The target is DNA polymerase III subunit chi from Pseudomonadota.

Target sequence: MCANASKVRLKQAPSVTRVDFYVIEKPTERQHDQLICRLAERAWRAGHRVHIRCENEDRASSIDDLLWRYSDTAFLPHAQQNSAAADSVPVIVGHGNQTPATADVLINLGPDVPDYFSRFERVMETTGVENQARTAARERYRYYQERGYSLDTHKIGAPNGR

Starting minibinder: MSRERIELYREASEKLERIRRERGSRDRRVRRVRRQKEGVMERARREGLNSPAFSEDDERYAELLREVLEE

Predicted structure:
Amino acid sequence: MCANASKVRLKQAPSVTRVDFYVIEKPTERQHDQLICRLAERAWRAGHRVHIRCENEDRASSIDDLLWRYSDTAFLPHAQQNSAAADSVPVIVGHGNQTPATADVLINLGPDVPDYFSRFERVMETTGVENQARTAARERYRYYQERGYSLDTHKIGAPNGR
Amino acid sequence: MSRERIELYREASEKLERIRRERGSRDRRVRRVRRQKEGVMERARREGLNSPAFSEDDERYAELLREVLEE
């Protein structure tokens, strides 16, 4: 955020956007996918609207289906971004750089930082399974860091979870 | 889906997870919800839907969740 408290279009979002990286040591695809679903659930339970940005359509379809099955006791209202139900659910799953209609929390699975990230109150990043995904995640971390965003890293499966 | 329905799902999910953690997955409320959820998902799969926006089944699920919150 520039030091310009008088600017109305700065809806407390600029340098206020929090970025959290969630890291699983040596994850499987299943563990990574399960984490994504749990992050979405936590944000939803906190009253937020969530956009899950996947790297491609196949991953979006996979996550969309998994959001039904990851928990016996959760019924997380969700839909894919281009579906008719997207306007009426708190969790939206999309891919690429499609701009979300409204959302408070971004869960970013894509290789890059989307241009619209700063309109979110919080960005949740993960460091996928493959070496390419891990390298891309380090580049996204650097992107946020160089721009002065608040960054926290959370180790998942470590002895002191949060 | 209405704002009220979304809040219902959030509140009920929180209560059900607490019940499952404290009383186990065999608790009556948890079993009823799991069974209903399985039915909704099966119907959606047969109809080629991949969204929870099923008007009839969504209402029945909502009624079940309201009962759980009142117990």

Every structure and every change in binding described here is a computed prediction, not a measurement.

## Candidate 1

Is Ser13→Tyr, in the binder's first helix, an upgrade?

Yes, a predicted upgrade. Serine touches the target's Trp44 and makes a backbone hydrogen bond to its Arg45. Tyrosine hydrogen-bonds to target Arg38 and Glu41 and rests against Glu41, Arg45, Thr73 and Ala74. Its hydroxyl-tipped ring probably suits this partly charged patch by bridging helix and loop. Binder Glu14 also gains a salt bridge to target Arg45. This candidate becomes the parent sequence, on which further substitutions are made and judged.

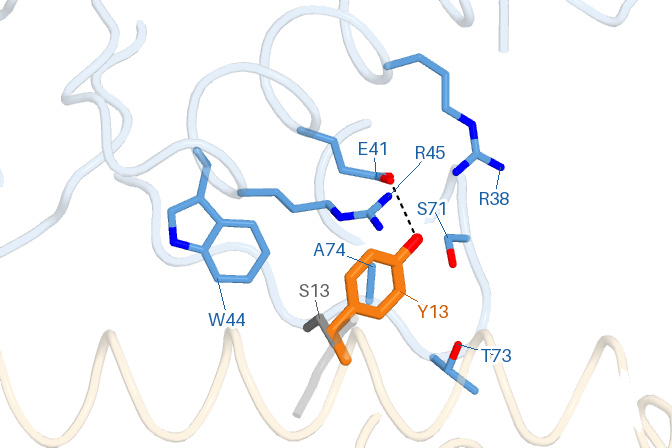
Ser13→Tyr near target Arg38, Glu41 and Arg45, with the old side chain gray, the new one orange and target residues blue. Only one of the repeated predictions is pictured each time, with dashes for its possible hydrogen bonds; the text goes by what most predictions agree on, which may be fewer bonds.

## Candidate 2

Will Met1→His and Pro52→Leu in loops, plus Tyr9→Met in helix 1, let the binder engage the target more strongly?

No, far less strongly, by prediction. In the parent sequence, Met1 meets target Pro77 and Ser88, Tyr9 covers target Trp44, Phe75 and Pro77, and Pro52 touches target Trp68. The candidate cannot be placed reliably. Disrupted ring packing is plausible, but no single substitution can be blamed.

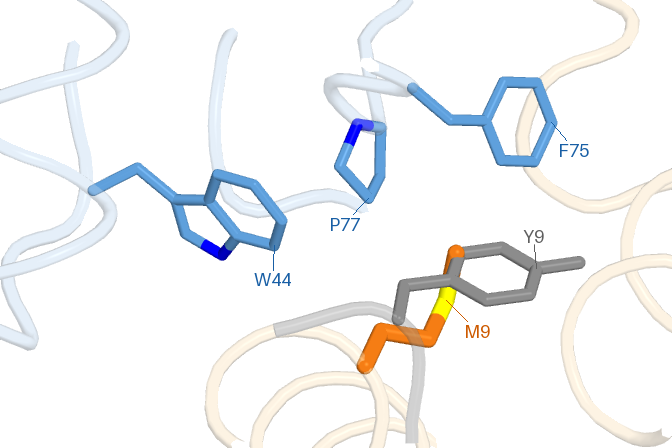
Tyr9→Met beside target Trp44, Phe75 and Pro77.

## Candidate 3

Which tag fits the loop substitution Phe54→Asp: better, worse or tie?

A predicted tie. Phenylalanine leans on target Val89, while aspartate finds no lasting partner, so that hydrophobic contact seems dispensable. The parent sequence stays.

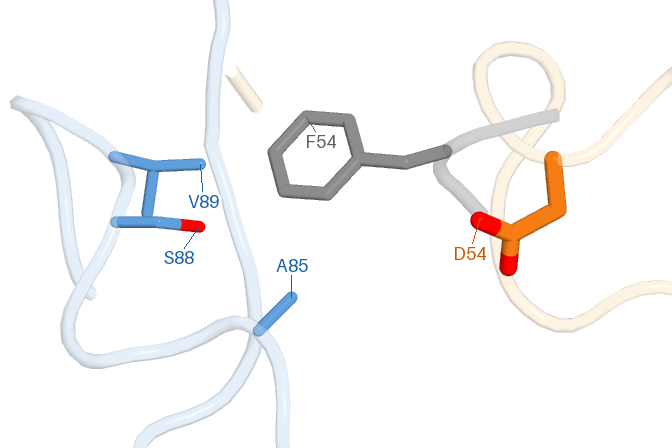
Phe54→Asp near target Ala85, Ser88 and Val89.

## Candidate 4

Leu16→Lys and Arg20→Val in helix 1, with Asn50→Leu in a loop: good idea or bad idea for binding?

Bad idea; predicted binding drops sharply, and no dependable complex emerges. Beforehand, Leu16 only grazes target Thr73 and Asn50 has no stable contact, but Arg20 forms a salt bridge with target Asp72 and a hydrogen bond to Thr73. Valine's side chain can make neither, a likely cause that this combination does not isolate.

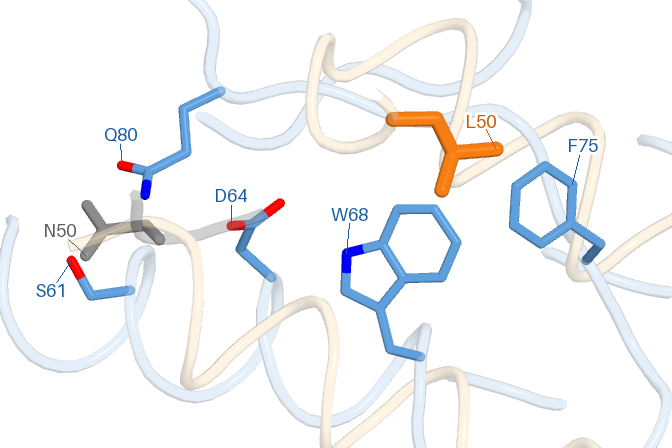
Asn50→Leu, overlaid on the parent's pose, near target Asp64, Trp68 and Gln80.

## Candidate 5

Are Tyr13→Arg and Arg20→Glu in helix 1, with Asp27→Gly in a loop, harmful or helpful to the complex?

Very harmful in the model, leaving the binder's position uncertain. Asp27 has no regular contact to lose. The other substitutions would put a positive charge near target Arg38 and Arg45 and a negative one near Asp72, so repulsion may replace attraction at either site.

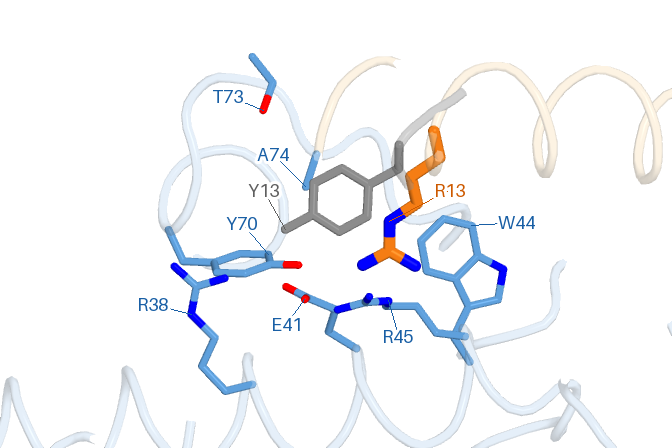
Tyr13→Arg, overlaid on the parent's pose, among target Arg38, Glu41 and Arg45.

## Candidate 6

Is combining Met41→Trp in helix 2, Phe54→Trp in a loop and Tyr61→Trp in helix 3 an upgrade?

No, more of a predicted sidegrade. Trp41 keeps methionine's contacts with target Trp68 and Arg69 and adds Asp65. Trp54 trades target Val89 for Trp68 and the stretch from Phe75 to His78, and Trp61 adds target Trp68 to Phe75. However, binder Tyr13 shifts its contacts, losing the hydrogen bond to target Arg38, and binder Tyr9 leaves target Phe75. Gains and losses may cancel, and the tryptophans are not kept.

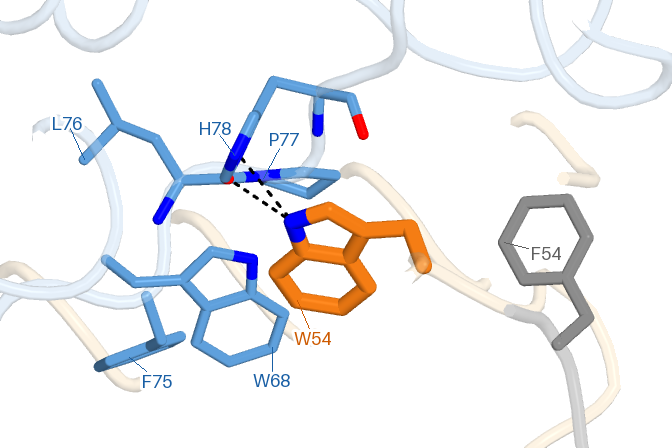
Phe54→Trp, with the parent overlaid on the new pose, beside target Trp68, Phe75 and His78.

## Candidate 7

Will Ile6→Leu in helix 1 let the binder engage the target more strongly?

No, it is expected to bind less strongly. Leucine keeps isoleucine's contact with target Pro90 and adds Pro77. Yet binder Tyr13 loses its hydrogen bond to target Arg38, and binder Val33 leaves target Thr73. The different branching may nudge the binder out of its better fit.

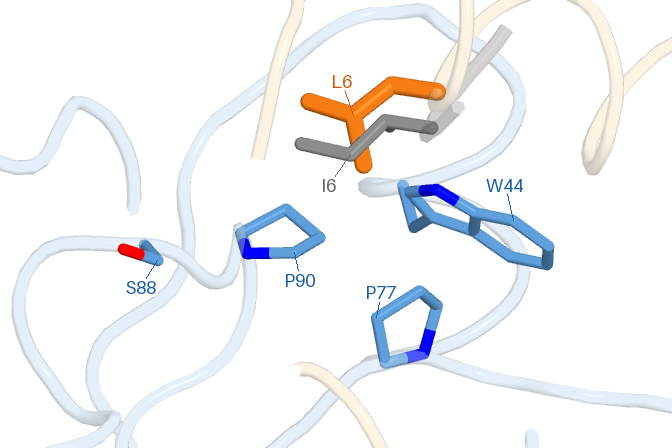
Ile6→Leu near target Pro77 and Pro90.

## Candidate 8

Does Arg34→Asp in helix 2 rate as better, worse or a tie?

Far worse, as computed. Arginine lies against target Asp72 and forms a salt bridge with it, whereas the aspartate variant has no trustworthy placement. A short acid facing another acid probably turns attraction into repulsion.

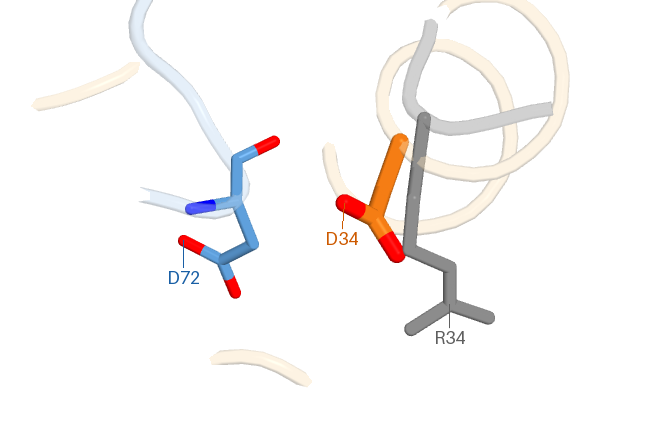
Arg34→Asp beside target Asp72.

## Candidate 9

Arg26→Ser and Glu56→Gly in loops, with Gly39→Ala in helix 2: good idea or bad idea?

Good idea; predicted affinity rises. None of these positions holds a target contact before or after, and binder Tyr9 even loses target Pro77, so contacts do not explain the gain. Alanine generally favors helices more than glycine does, but its share is unknown. All three substitutions join the parent sequence.

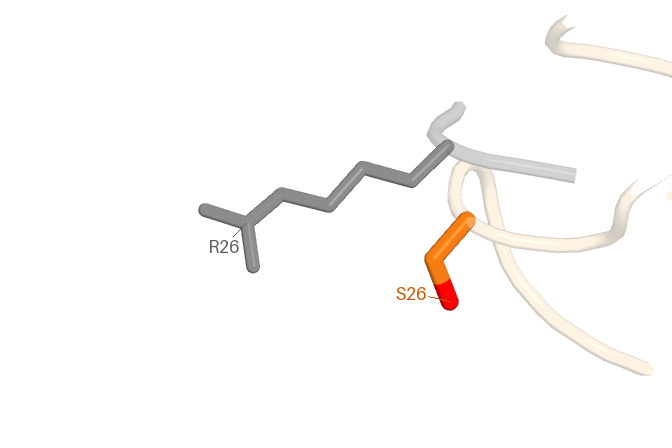
Arg26→Ser, with no target residue close enough to draw.

## Candidate 10

Is the loop substitution Ser51→Leu harmful or helpful to the complex?

Harmful, the prediction says. Serine just brushes target Trp68, and leucine only skims Asp65, Trp68 and Arg69. Binder Tyr9 regains target Pro77, but binder Pro52 and Phe54 lose target Phe75 and Ala85, respectively. The extra bulk may displace the loop without burying much surface.

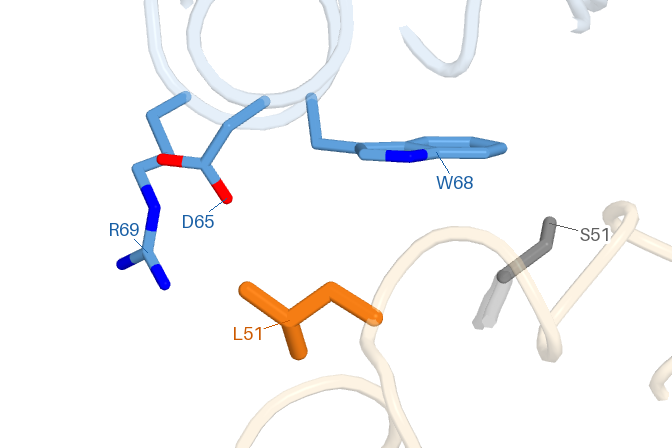
Ser51→Leu near target Asp65, Trp68 and Arg69.

## Candidate 11

Is Lys15→Val in helix 1 an upgrade?

No, it is modelled as a sidegrade and is not kept. Neither side chain consistently reaches the target, and a new contact between binder Ala53 and target Phe75 brings no evident benefit.

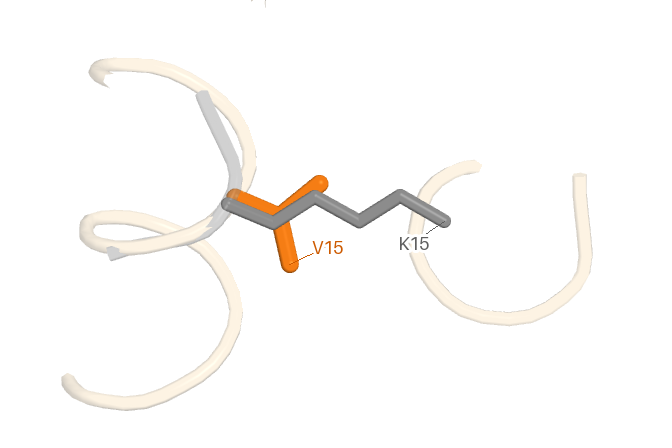
Lys15→Val, with no target residue within drawing range.

## Candidate 12

Will Asp58→Ser in helix 3 let the binder engage the target more strongly?

Yes, more strongly, by prediction. Neither residue has a persistent target partner. Binder Lys37 stops packing against target Ala74, and binder Tyr61 loses a hydrogen bond to the backbone of target Thr73, so the contacts leave the gain unexplained. Ser58 is carried forward.

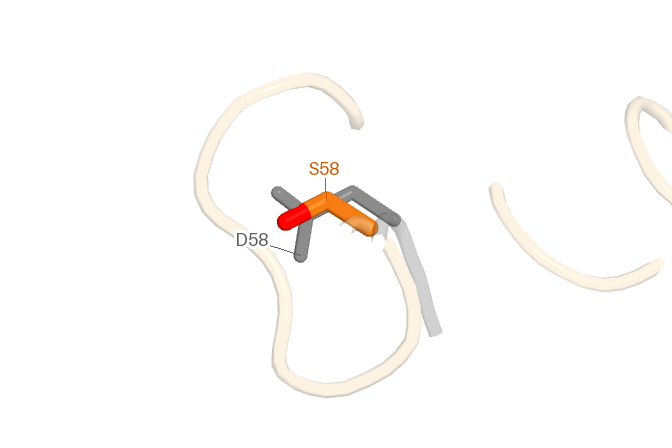
Asp58→Ser, with no target residue near enough to show.

## Candidate 13

On the current parent sequence, is Phe54→Asp better, worse or a tie?

Better, as modelled. Here phenylalanine touches target Ala85, and aspartate again makes no stable contact, which does not account for the improvement. Since the earlier tie, the binder has shed nearby Glu56 and Asp58, so the loop may now accept a negative charge more readily. Asp54 enters the parent sequence.

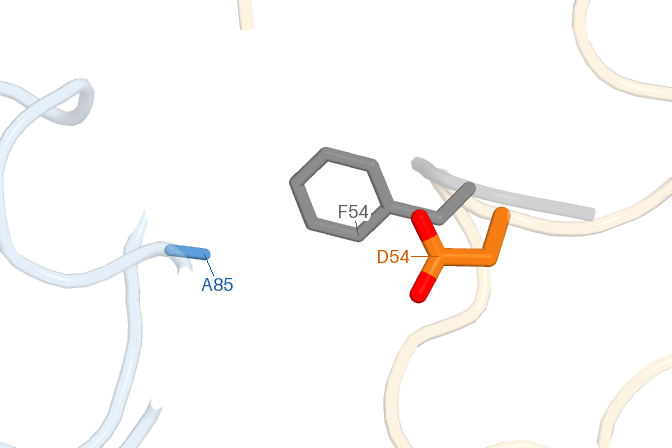
Phe54→Asp near target Ala85.

## Candidate 14

Lys37→Tyr in helix 2: good idea or bad idea for binding?

Bad idea; computed binding falls steeply, with no convincing bound arrangement. Lysine hydrogen-bonds to the backbone of target Trp68, Ser71 and Ala74 while lying against Thr73 and Phe75. Its ammonium group can serve several carbonyls at once, which a bulky tyrosine probably cannot imitate.

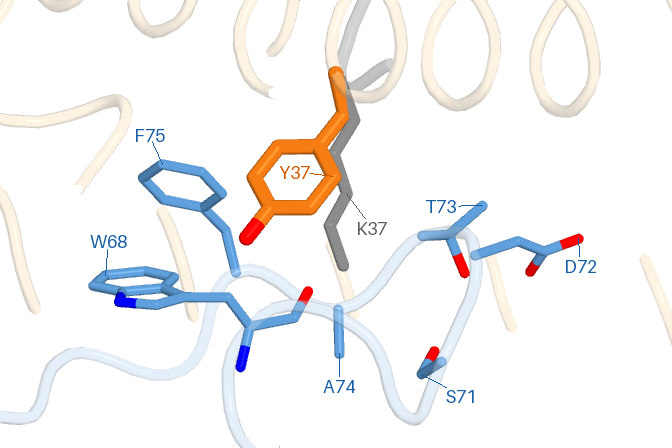
Lys37→Tyr, overlaid on the parent's pose, near target Trp68, Ser71 and Ala74.

## Candidate 15

Is Glu14→Met in helix 1 harmful or helpful to the complex?

Neither; the prediction is roughly neutral. A salt bridge with target Arg45 gives way to packing against the same residue. Either the packing compensates or the bridge contributes little. The parent sequence keeps Glu14.

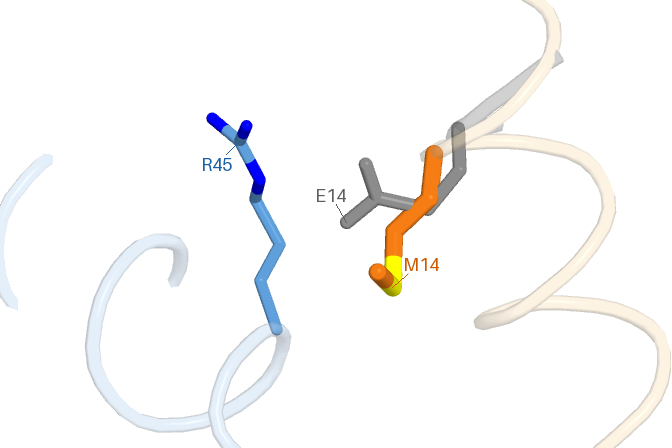
Glu14→Met beside target Arg45.

## Candidate 16

Are Met1→Ile and Pro52→Leu in loops, with Tyr13→Ile in helix 1, an upgrade?

No, a large predicted downgrade, without a reliable docking. In the parent sequence, Met1 meets target Pro77 and Ser88, and Pro52 meets target Trp68 and Phe75. Isoleucine cannot reproduce Tyr13's hydrogen bonds to target Arg38 and Glu41, but any of the three substitutions may contribute.

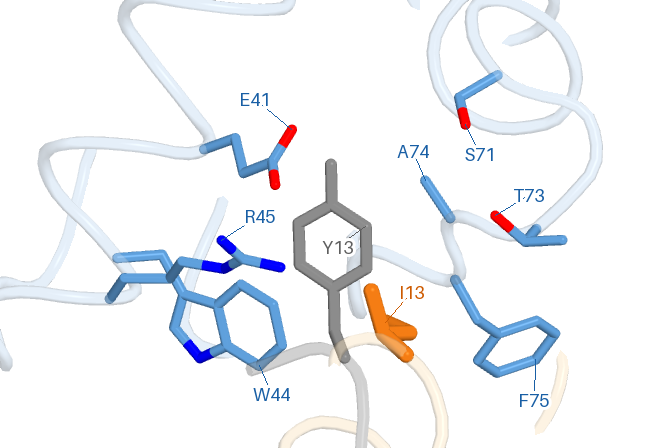
Tyr13→Ile among target Glu41, Trp44 and Arg45.

## Candidate 17

Will Lys37→Ile in helix 2 let the binder engage the target more strongly?

No, far less strongly in the model, which finds no clear binding mode. Isoleucine's side chain offers no hydrogen bonds to the backbone of target Trp68, Ser71 and Ala74. Together with the tyrosine result, this suggests the site needs lysine's slender reach and charged tip.

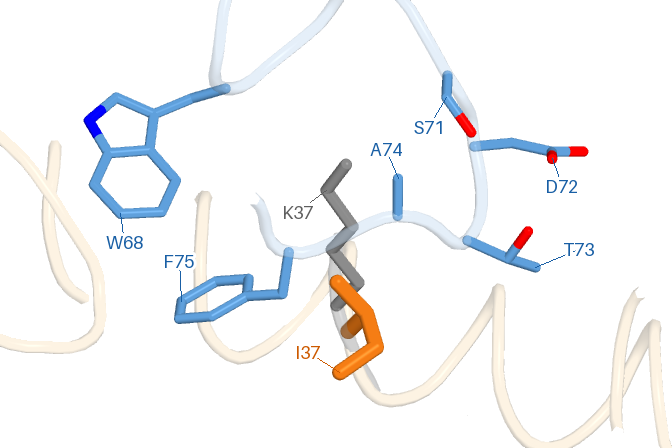
Lys37→Ile, overlaid on the parent's pose, near target Trp68, Ser71 and Ala74.

## What the target wants

The best design is candidate 13, predicted to bind far better than the start. It carries Ser13→Tyr, Arg26→Ser, Gly39→Ala, Phe54→Asp, Glu56→Gly and Asp58→Ser.

Final sequence: MSRERIELYREAYEKLERIRRERGSSDRRVRRVRRQKEAVMERARREGLNSPADSGDSERYAELLREVLEE

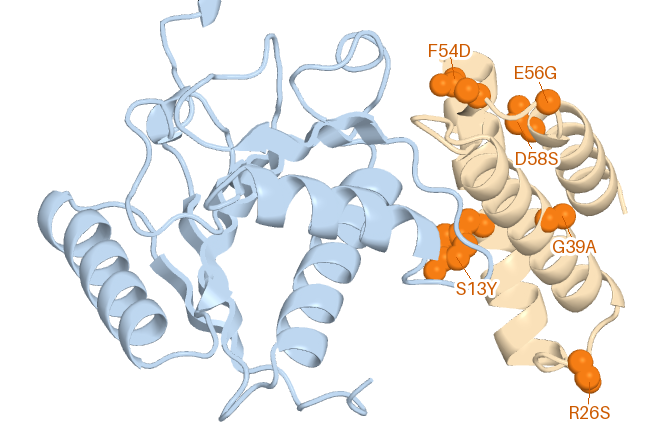
The final complex, with the target pale blue, the binder pale orange and side chains that differ from the start as orange spheres.

The predictions favor long, positive side chains facing the target's loop around Asp72: binder Lys37 for the backbone, and Arg34 and probably Arg20 for the acid itself. At binder position 13 they favor tyrosine, which both packs and hydrogen-bonds, reaching target Arg38 and Glu41.

Around these, binder Met1, Ile6, Tyr9, Arg10, Val40, Met41, Pro52 and Tyr61 cover the target's Trp44, Trp68, Phe75, Pro77 and Pro90. Mostly hydrophobic side chains appear to suit this surface, though only position 6 is tested alone, with isoleucine preferred to leucine.

The predictions argue against an acid at binder position 34, tyrosine or isoleucine at 37 and leucine at 51, and extra tryptophans bring no net gain. Positions 14 and 15 tolerate the substitutions tried. Positions without lasting target contacts can also improve predicted binding, and a substitution that ties in one sequence may help in another.